# Mutating a nanobody against a DUF6950 protein

The target is a DUF6950 domain-containing protein from Methylocella silvestris.

Target sequence: MTLEDYLRAAAARPFRWGECDCCLFVADWIKAVHGFDVANGWRGAYSDERGARRALVMSGGLVRLMSLRMQAHGLAPTDTPRPGDIGVVEATAGATAAIRGGRGWICKTPEGIGASPFRVIGAWSI

Starting nanobody, numbered sequentially along the chain: QVQLVESGGGLVQAGGSLRLSCAASGRTFDIYYVGWFRQAQGKEREFVATILFLVEISYYTNSVKGRFTISRDDATNTVYLQMNSLKPEDTAIYYCAAGDSPIWNPLESPGSYDYWGQGTQVTVSS

Backbone model:
Amino acid sequence: MTLEDYLRAAAARPFRWGECDCCLFVADWIKAVHGFDVANGWRGAYSDERGARRALVMSGGLVRLMSLRMQAHGLAPTDTPRPGDIGVVEATAGATAAIRGGRGWICKTPEGIGASPFRVIGAWSI
Amino acid sequence: QVQLVESGGGLVQAGGSLRLSCAASGRTFDIYYVGWFRQAQGKEREFVATILFLVEISYYTNSVKGRFTISRDDATNTVYLQMNSLKPEDTAIYYCAAGDSPIWNPLESPGSYDYWGQGTQVTVSS
């Protein structure tokens, strides 16, 4: 599956916490590329923003959670992310999971899929 | 406000090529993506291709993949649709459309676009 095909399908899915949200948007992309689920045990574990934030706090924060999950699945960090790689970026509302585009970072939001230059906190090769 | 002007349409033999241009003027710094739609006589307007500026991703409807290429010239605020191997079925009025938000919904939907050009006729003879 190409990134273009994935984004086309993902744009048609409503945003729902614990089913299709900013983190699961990235996990679903990794699953489409590699066939494994970095969000295993996370899906359906929360149902609103407050529940998602509480779960991330209990996990030590998004960056730490992503680092551990990427390492557990053999996905190497990178300082030079290419289109289709993934990362954690600094969005207005805080750290957010994202997919790298050509020049910016792509996120799933309640309003739709969006892109911005966002400051990178960490990134991994997919 | 943004104004879009299409050009480059005309009559061409089957198997031939045309390049359409979509020139944007006005508040063009607010434009995040440009798409092409087409409408054959008696039919609904249909999606052809879209280019997302920041992330540098292009989408195509299946019937034009491999034959059409959408591209952007940042310096002139112009988006092109290179149409090769034209078929009589490609005969239509071609419209360019622009989205003024970094957030997008399904790009195949005309409702995802905020500005529209007046159209340019493409006629492909047998």
């Amino acid at each position: 599956m190409t990134l273009e095909d994935y984004l086309r399908a993902a744009a048609a899915r409503p945003f729902r916490w614990g089913e299709c949200d900013c983190c699961l948007f990235v996990a679903d992309w990794i699953k489409a590329v590699h066939g494994f689920d970095v969000a295993n045990g996370w899906r359906g574990a929360y149902s609103d923003e407050r529940g998602a934030r509480r779960a991330l706090v209990m996990s030590g924060g998004l960056v730490r959670l992503m680092s551990l999950r990427m390492q557990a699945h053999g996905l190497a960090p990178t300082d030079t992310p290419r289109p289709g790689d993934i990362g954690v970026v600094e969005a207005t509302a805080g750290a957010t999971a994202a997919i790298r585009g050509g020049r910016g970072w792509i996120c799933k939001t309640p309003e739709g899929i969006g892109a911005s230059p966002f400051r990178v906190i960490g990134a991994w090769s997919i | 406000q943004v104004q879009l002007v299409e050009s480059g349409g005309g009559l061409v033999q089957a198997g031939g090529s045309l390049r359409l241009s979509c020139a944007a003027s006005g508040r063009t710094f607010d434009i995040y993506y440009v798409g092409w739609f087409r409408q054959a006589q008696g039919k609904e307007r249909e999606f052809v291709a879209t280019i997302l500026f920041l992330v540098e991703i292009s989408y195509y409807t299946n019937s034009v993949k491999g034959r059409f290429t959408i591209s952007r010239d940042d310096a002139t605020n112009t988006v092109y649709l290179q149409m090769n191997s034209l078929k009589p079925e490609d005969t239509a009025i071609y419209y360019c459309a622009a989205g003024d938000s970094p957030i997008w919904n399904p790009l195949e939907s005309p409702g995802s676009y905020d500005y529209w050009g007046q159209g340019t006729q493409v006629t492909v003879s047998s």

All structures and binding effects here are computed predictions, untested by experiment.

## Step 1: E108F

Q: In the binder's CDR3 loop, E108 lies against target R8 and forms a salt bridge with it. Would E108F bind less well than the starting design?

A: No, it is predicted to bind better, and it becomes the working design. F108 still rests on R8, suggesting that a broad ring suits this arginine better than an opposite charge does. Elsewhere, binder L54 and Y59 gain hydrogen bonds to the target backbone, while binder Y60 loses its bond to R8.

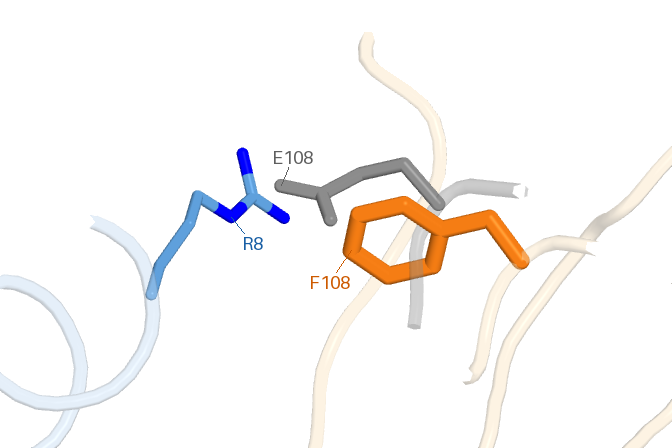
E108F beside target R8, with the old side chain gray, the new one orange and the target blue. Dashes in these pictures mark polar contacts in a single prediction; the description keeps to bonds found in a majority of the models.

## Step 2: P106N

Q: In the working design, the binder's CDR3 residue P106 has no consistent contact with the target. How does P106N affect the thermodynamic favorability of binding?

A: Predicted favorability goes up, and the mutation stays. N106 has no lasting contact either, though nearby binder residues I103 and W104 shift their packing. Removing proline's constraint may let the loop settle differently.

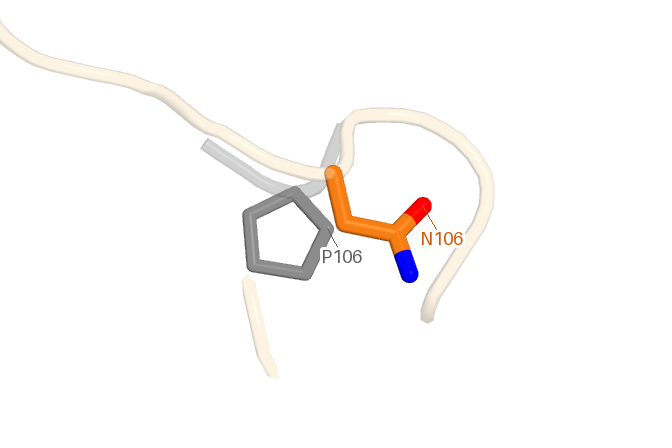
P106N, with no target residue close enough to draw.

## Step 3: P102S

Q: Binder P102, also in CDR3, makes a backbone hydrogen bond with target A115. Does P102S enhance binding?

A: No, predicted binding is essentially unaltered, so proline stays. Serine makes the same bond, which apparently does not depend on the proline ring.

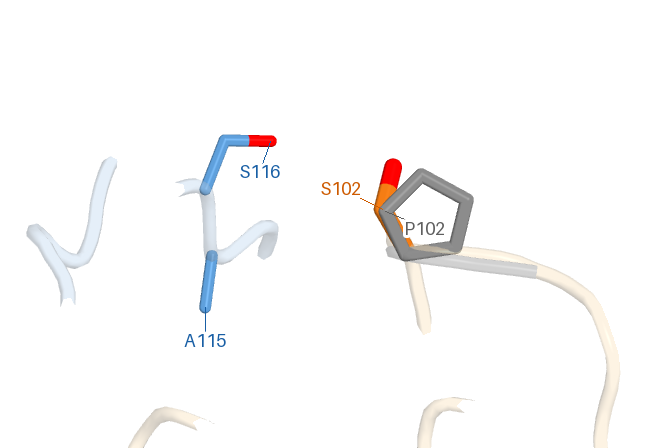
P102S with target A115 and S116.

## Step 4: I103G

Q: The binder's CDR3 residue I103 lies across target E111, G112 and G114. Which direction does binding move with I103G?

A: Sharply downward in the prediction, so isoleucine is retained. Glycine only grazes target I113 and G114. The target's glycines probably leave a flat surface that needs a substantial binder side chain to cover it.

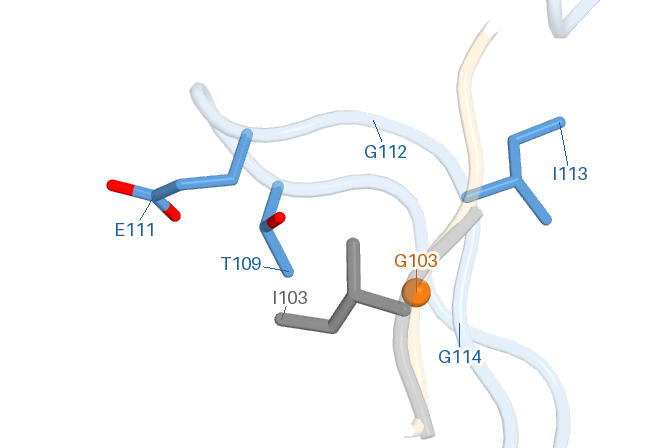
I103G with target T109, E111, G112, I113 and G114.

## Step 5: F108D

Q: Binder F108 rests against target R8. Would F108D bind less well than the working design?

A: Yes, it is expected to bind less well, and F108 stays. Aspartate forms a salt bridge with R8, but the packing goes, as do some hydrogen bonds from binder L54 and Y59. An exposed charge pair competes with water and may not repay those losses.

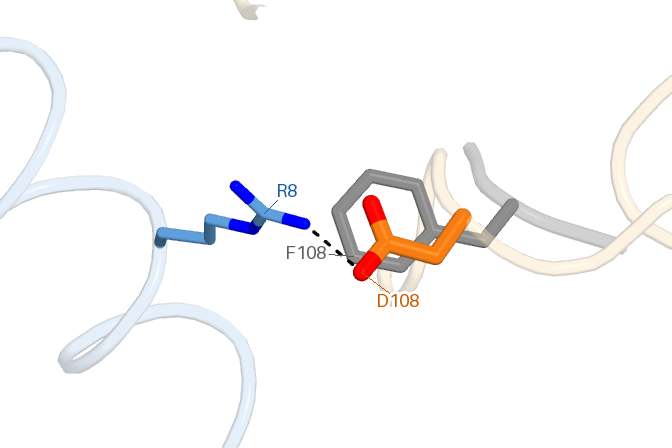
F108D beside target R8.

## Step 6: L54A

Q: In CDR2, binder L54 touches target A115 and S116, while its backbone hydrogen-bonds to target G102, R103 and G104. What does L54A do to the favorability of binding?

A: Computed favorability falls steeply, and the mutation is dropped. Alanine keeps only the contact with A115. Leucine's bulk may both cover the target surface and hold the loop where its backbone can pair.

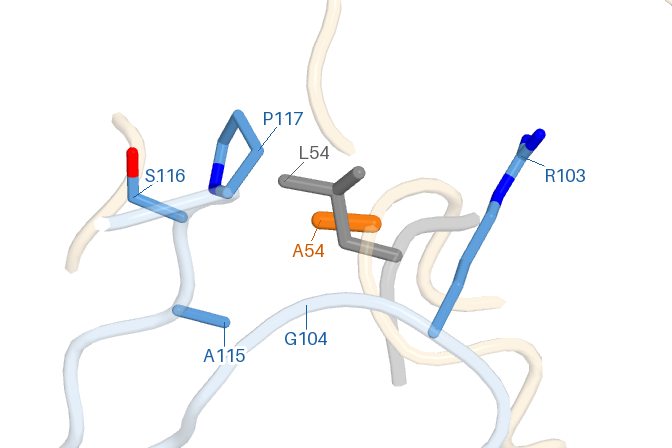
L54A with target R103, G104, A115, S116 and P117.

## Step 7: P102R

Q: Binder P102 meets target A115 backbone to backbone. Does P102R enhance binding?

A: No, modeled binding is about the same, and the working design is unchanged. Arginine preserves the backbone bond and adds a hydrogen bond to target S116. The cost of immobilizing a long, flexible side chain may cancel that gain.

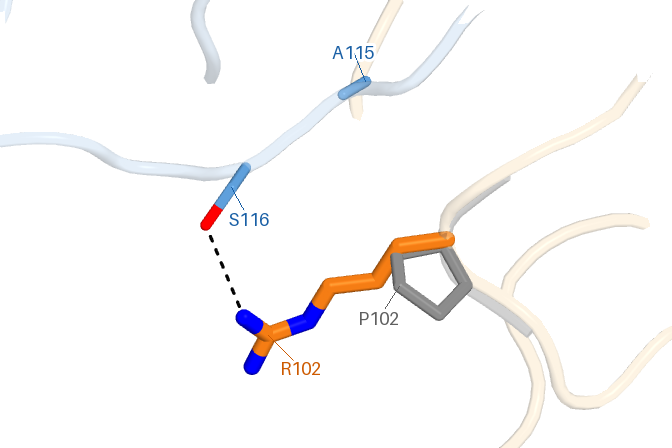
P102R with target A115 and S116.

## Step 8: F108K

Q: The ring of binder F108 leans on target R8. Which way does binding move with F108K?

A: Downward, by prediction, so phenylalanine remains. Lysine finds no stable partner on the target. It lacks a flat face, and its positive charge probably discourages it from approaching the arginine.

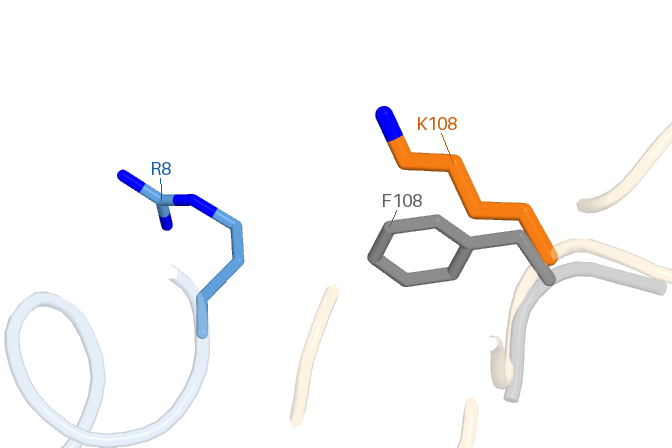
F108K with target R8.

## Step 9: Y59N

Q: The binder's CDR2 residue Y59 sits against E4 in a target helix and hydrogen-bonds to that residue's backbone. Would Y59N bind less well than the working design?

A: Yes, predicted binding is far weaker, and tyrosine stays. Asparagine only brushes target E4 and R8. Although it can form hydrogen bonds, it is probably too short to replace either the tyrosine's bond or its packing.

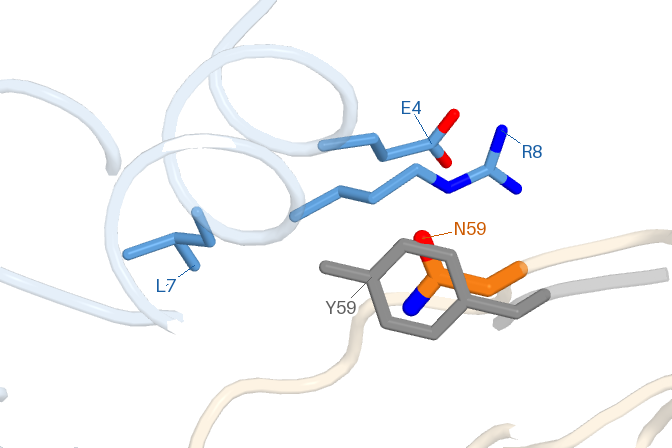
Y59N with target E4, L7 and R8.

## Step 10: V55A

Q: Binder V55, in CDR2, touches target I106 and shares a backbone hydrogen bond with target G102. How is the favorability of binding affected by V55A?

A: It goes up in the prediction, and A55 joins the working design. Alanine keeps both interactions, while binder I103 loses contact with target G114. The smaller side chain may fit more easily, but the contacts do not explain the gain.

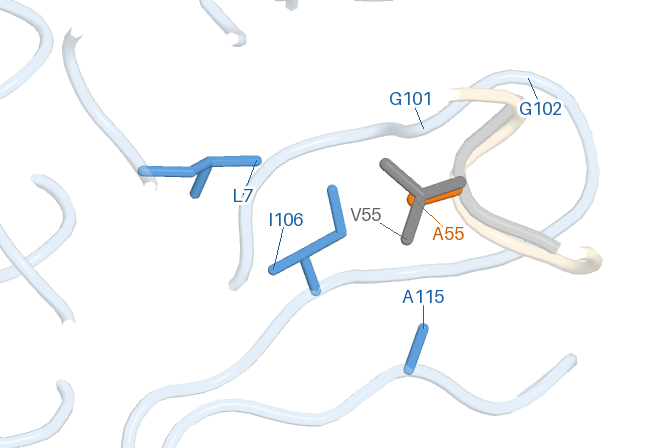
V55A with target L7, G101, G102, I106 and A115.

## Step 11: I57Y

Q: The binder's CDR2 residue I57 nestles against L3 and E4 of the target helix. Does I57Y enhance binding?

A: No, it greatly reduces predicted binding and is set aside. The variant cannot be placed reliably on the target, so its contacts are unknown. Tyrosine may be too large for the space that isoleucine fills.

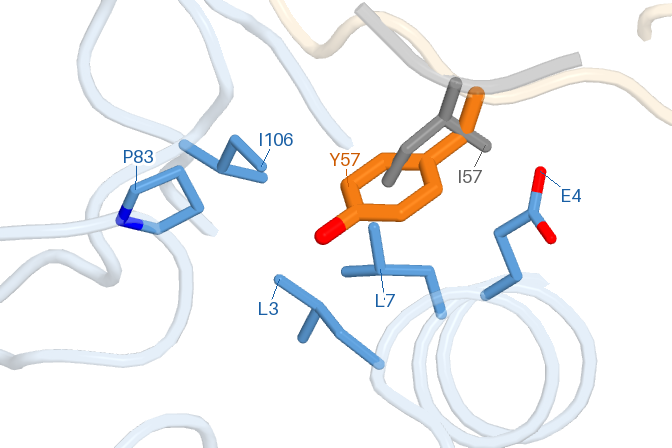
I57Y with target L3, E4, L7, P83 and I106.

## Step 12: S112G

Q: Binder S112, in CDR3, makes no persistent contact with the target. In which direction does S112G move binding?

A: Predicted binding moves upward, and the mutation is carried forward. Glycine has no regular contact either, but binder L54 now touches target R103, and binder I103 touches target I113. Glycine's backbone freedom may help the interface settle indirectly.

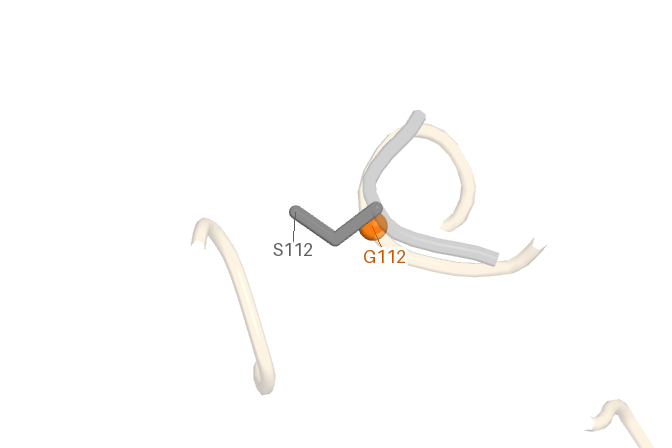
S112G, with no target residue near enough to show.

## Step 13: E56R

Q: Binder E56, in CDR2, lies against target G102 and R103 and forms a salt bridge with the latter. Would E56R bind less well than the working design?

A: Yes, it is computed to bind less well, so glutamate stays. Arginine touches the same residues but puts a positive charge beside target R103, which also loses its packing with binder L54. Trading attraction for repulsion is the likely cause.

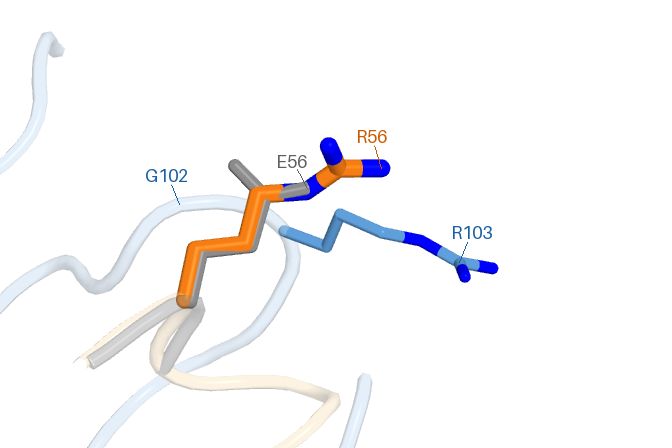
E56R with target G102 and R103.

## Step 14: L54K

Q: Binder L54 presses against target R103, A115 and S116 and pairs with the backbone of target G102 through G104. How does L54K affect the favorability of binding?

A: Modeled favorability drops sharply, and leucine is retained. Lysine keeps the backbone bonds and much of the packing, exchanging target S116 for P117. Since the contacts change so little, the penalty may come from partly burying a charge where leucine was nonpolar.

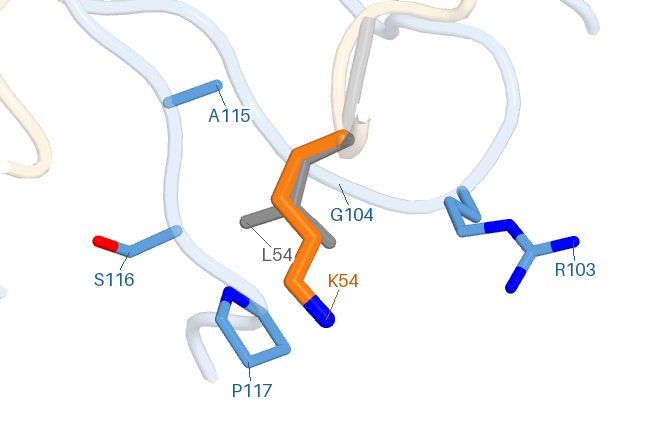
L54K with target R103, G104, A115, S116 and P117.

## Step 15: I57D

Q: Binder I57 contacts target L3 and E4. Does I57D enhance binding?

A: No, predicted binding is much weaker, and isoleucine stays. No dependable bound arrangement emerges. Aspartate would remove nonpolar surface beside L3 and bring negative charge near E4. Together with I57Y, this suggests that the site is selective for both shape and hydrophobicity.

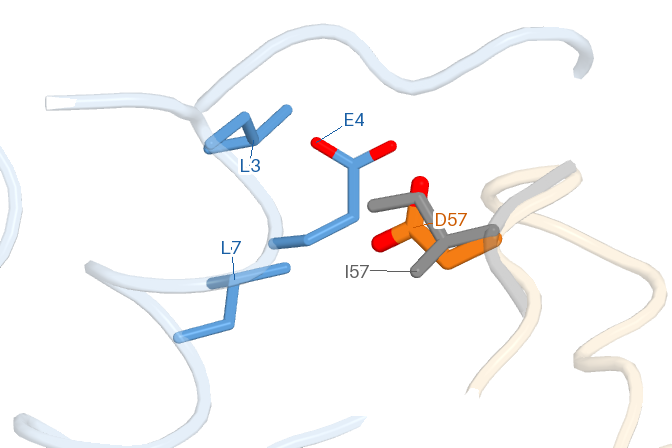
I57D laid onto the earlier design's pose, with target L3, E4 and L7.

## The resulting design: V55A, P106N, E108F and S112G

The best design overall carries these four mutations. It is predicted to bind far better than the starting nanobody, and its interface is modeled with confidence.

Final sequence: QVQLVESGGGLVQAGGSLRLSCAASGRTFDIYYVGWFRQAQGKEREFVATILFLAEISYYTNSVKGRFTISRDDATNTVYLQMNSLKPEDTAIYYCAAGDSPIWNNLFSPGGYDYWGQGTQVTVSS

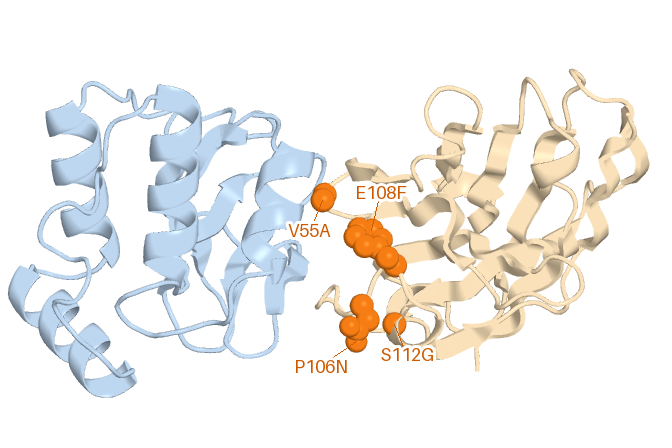
The whole final complex, with the target pale blue, the binder pale orange and side chains that differ from the start as orange spheres.

## What this target wants from a binder

The predictions favor backbone pairing supported by well-fitted nonpolar side chains. In CDR2, binder L54 and A55 pair with the target's G102 to G104 loop. Position 54 does best with a bulky, uncharged leucine, while position 55 prefers alanine to valine. Binder E56 supplies a negative charge for target R103. Against the target helix, the models favor a branched hydrophobic residue at binder position 57 and tyrosine's reach at 59.

In CDR3, binder I103 and W104 cover the target strand around I113, although W104 is never varied. Binder position 102 contributes through its backbone and tolerates serine or arginine. At binder position 108, an aromatic ring against target R8 is favored over every charged residue tried. Binder N106 and G112 appear to help indirectly.

The predictions argue against shrinking binder L54, Y59 or I103, putting lysine at 54, placing tyrosine or aspartate at 57, or making position 56 positive.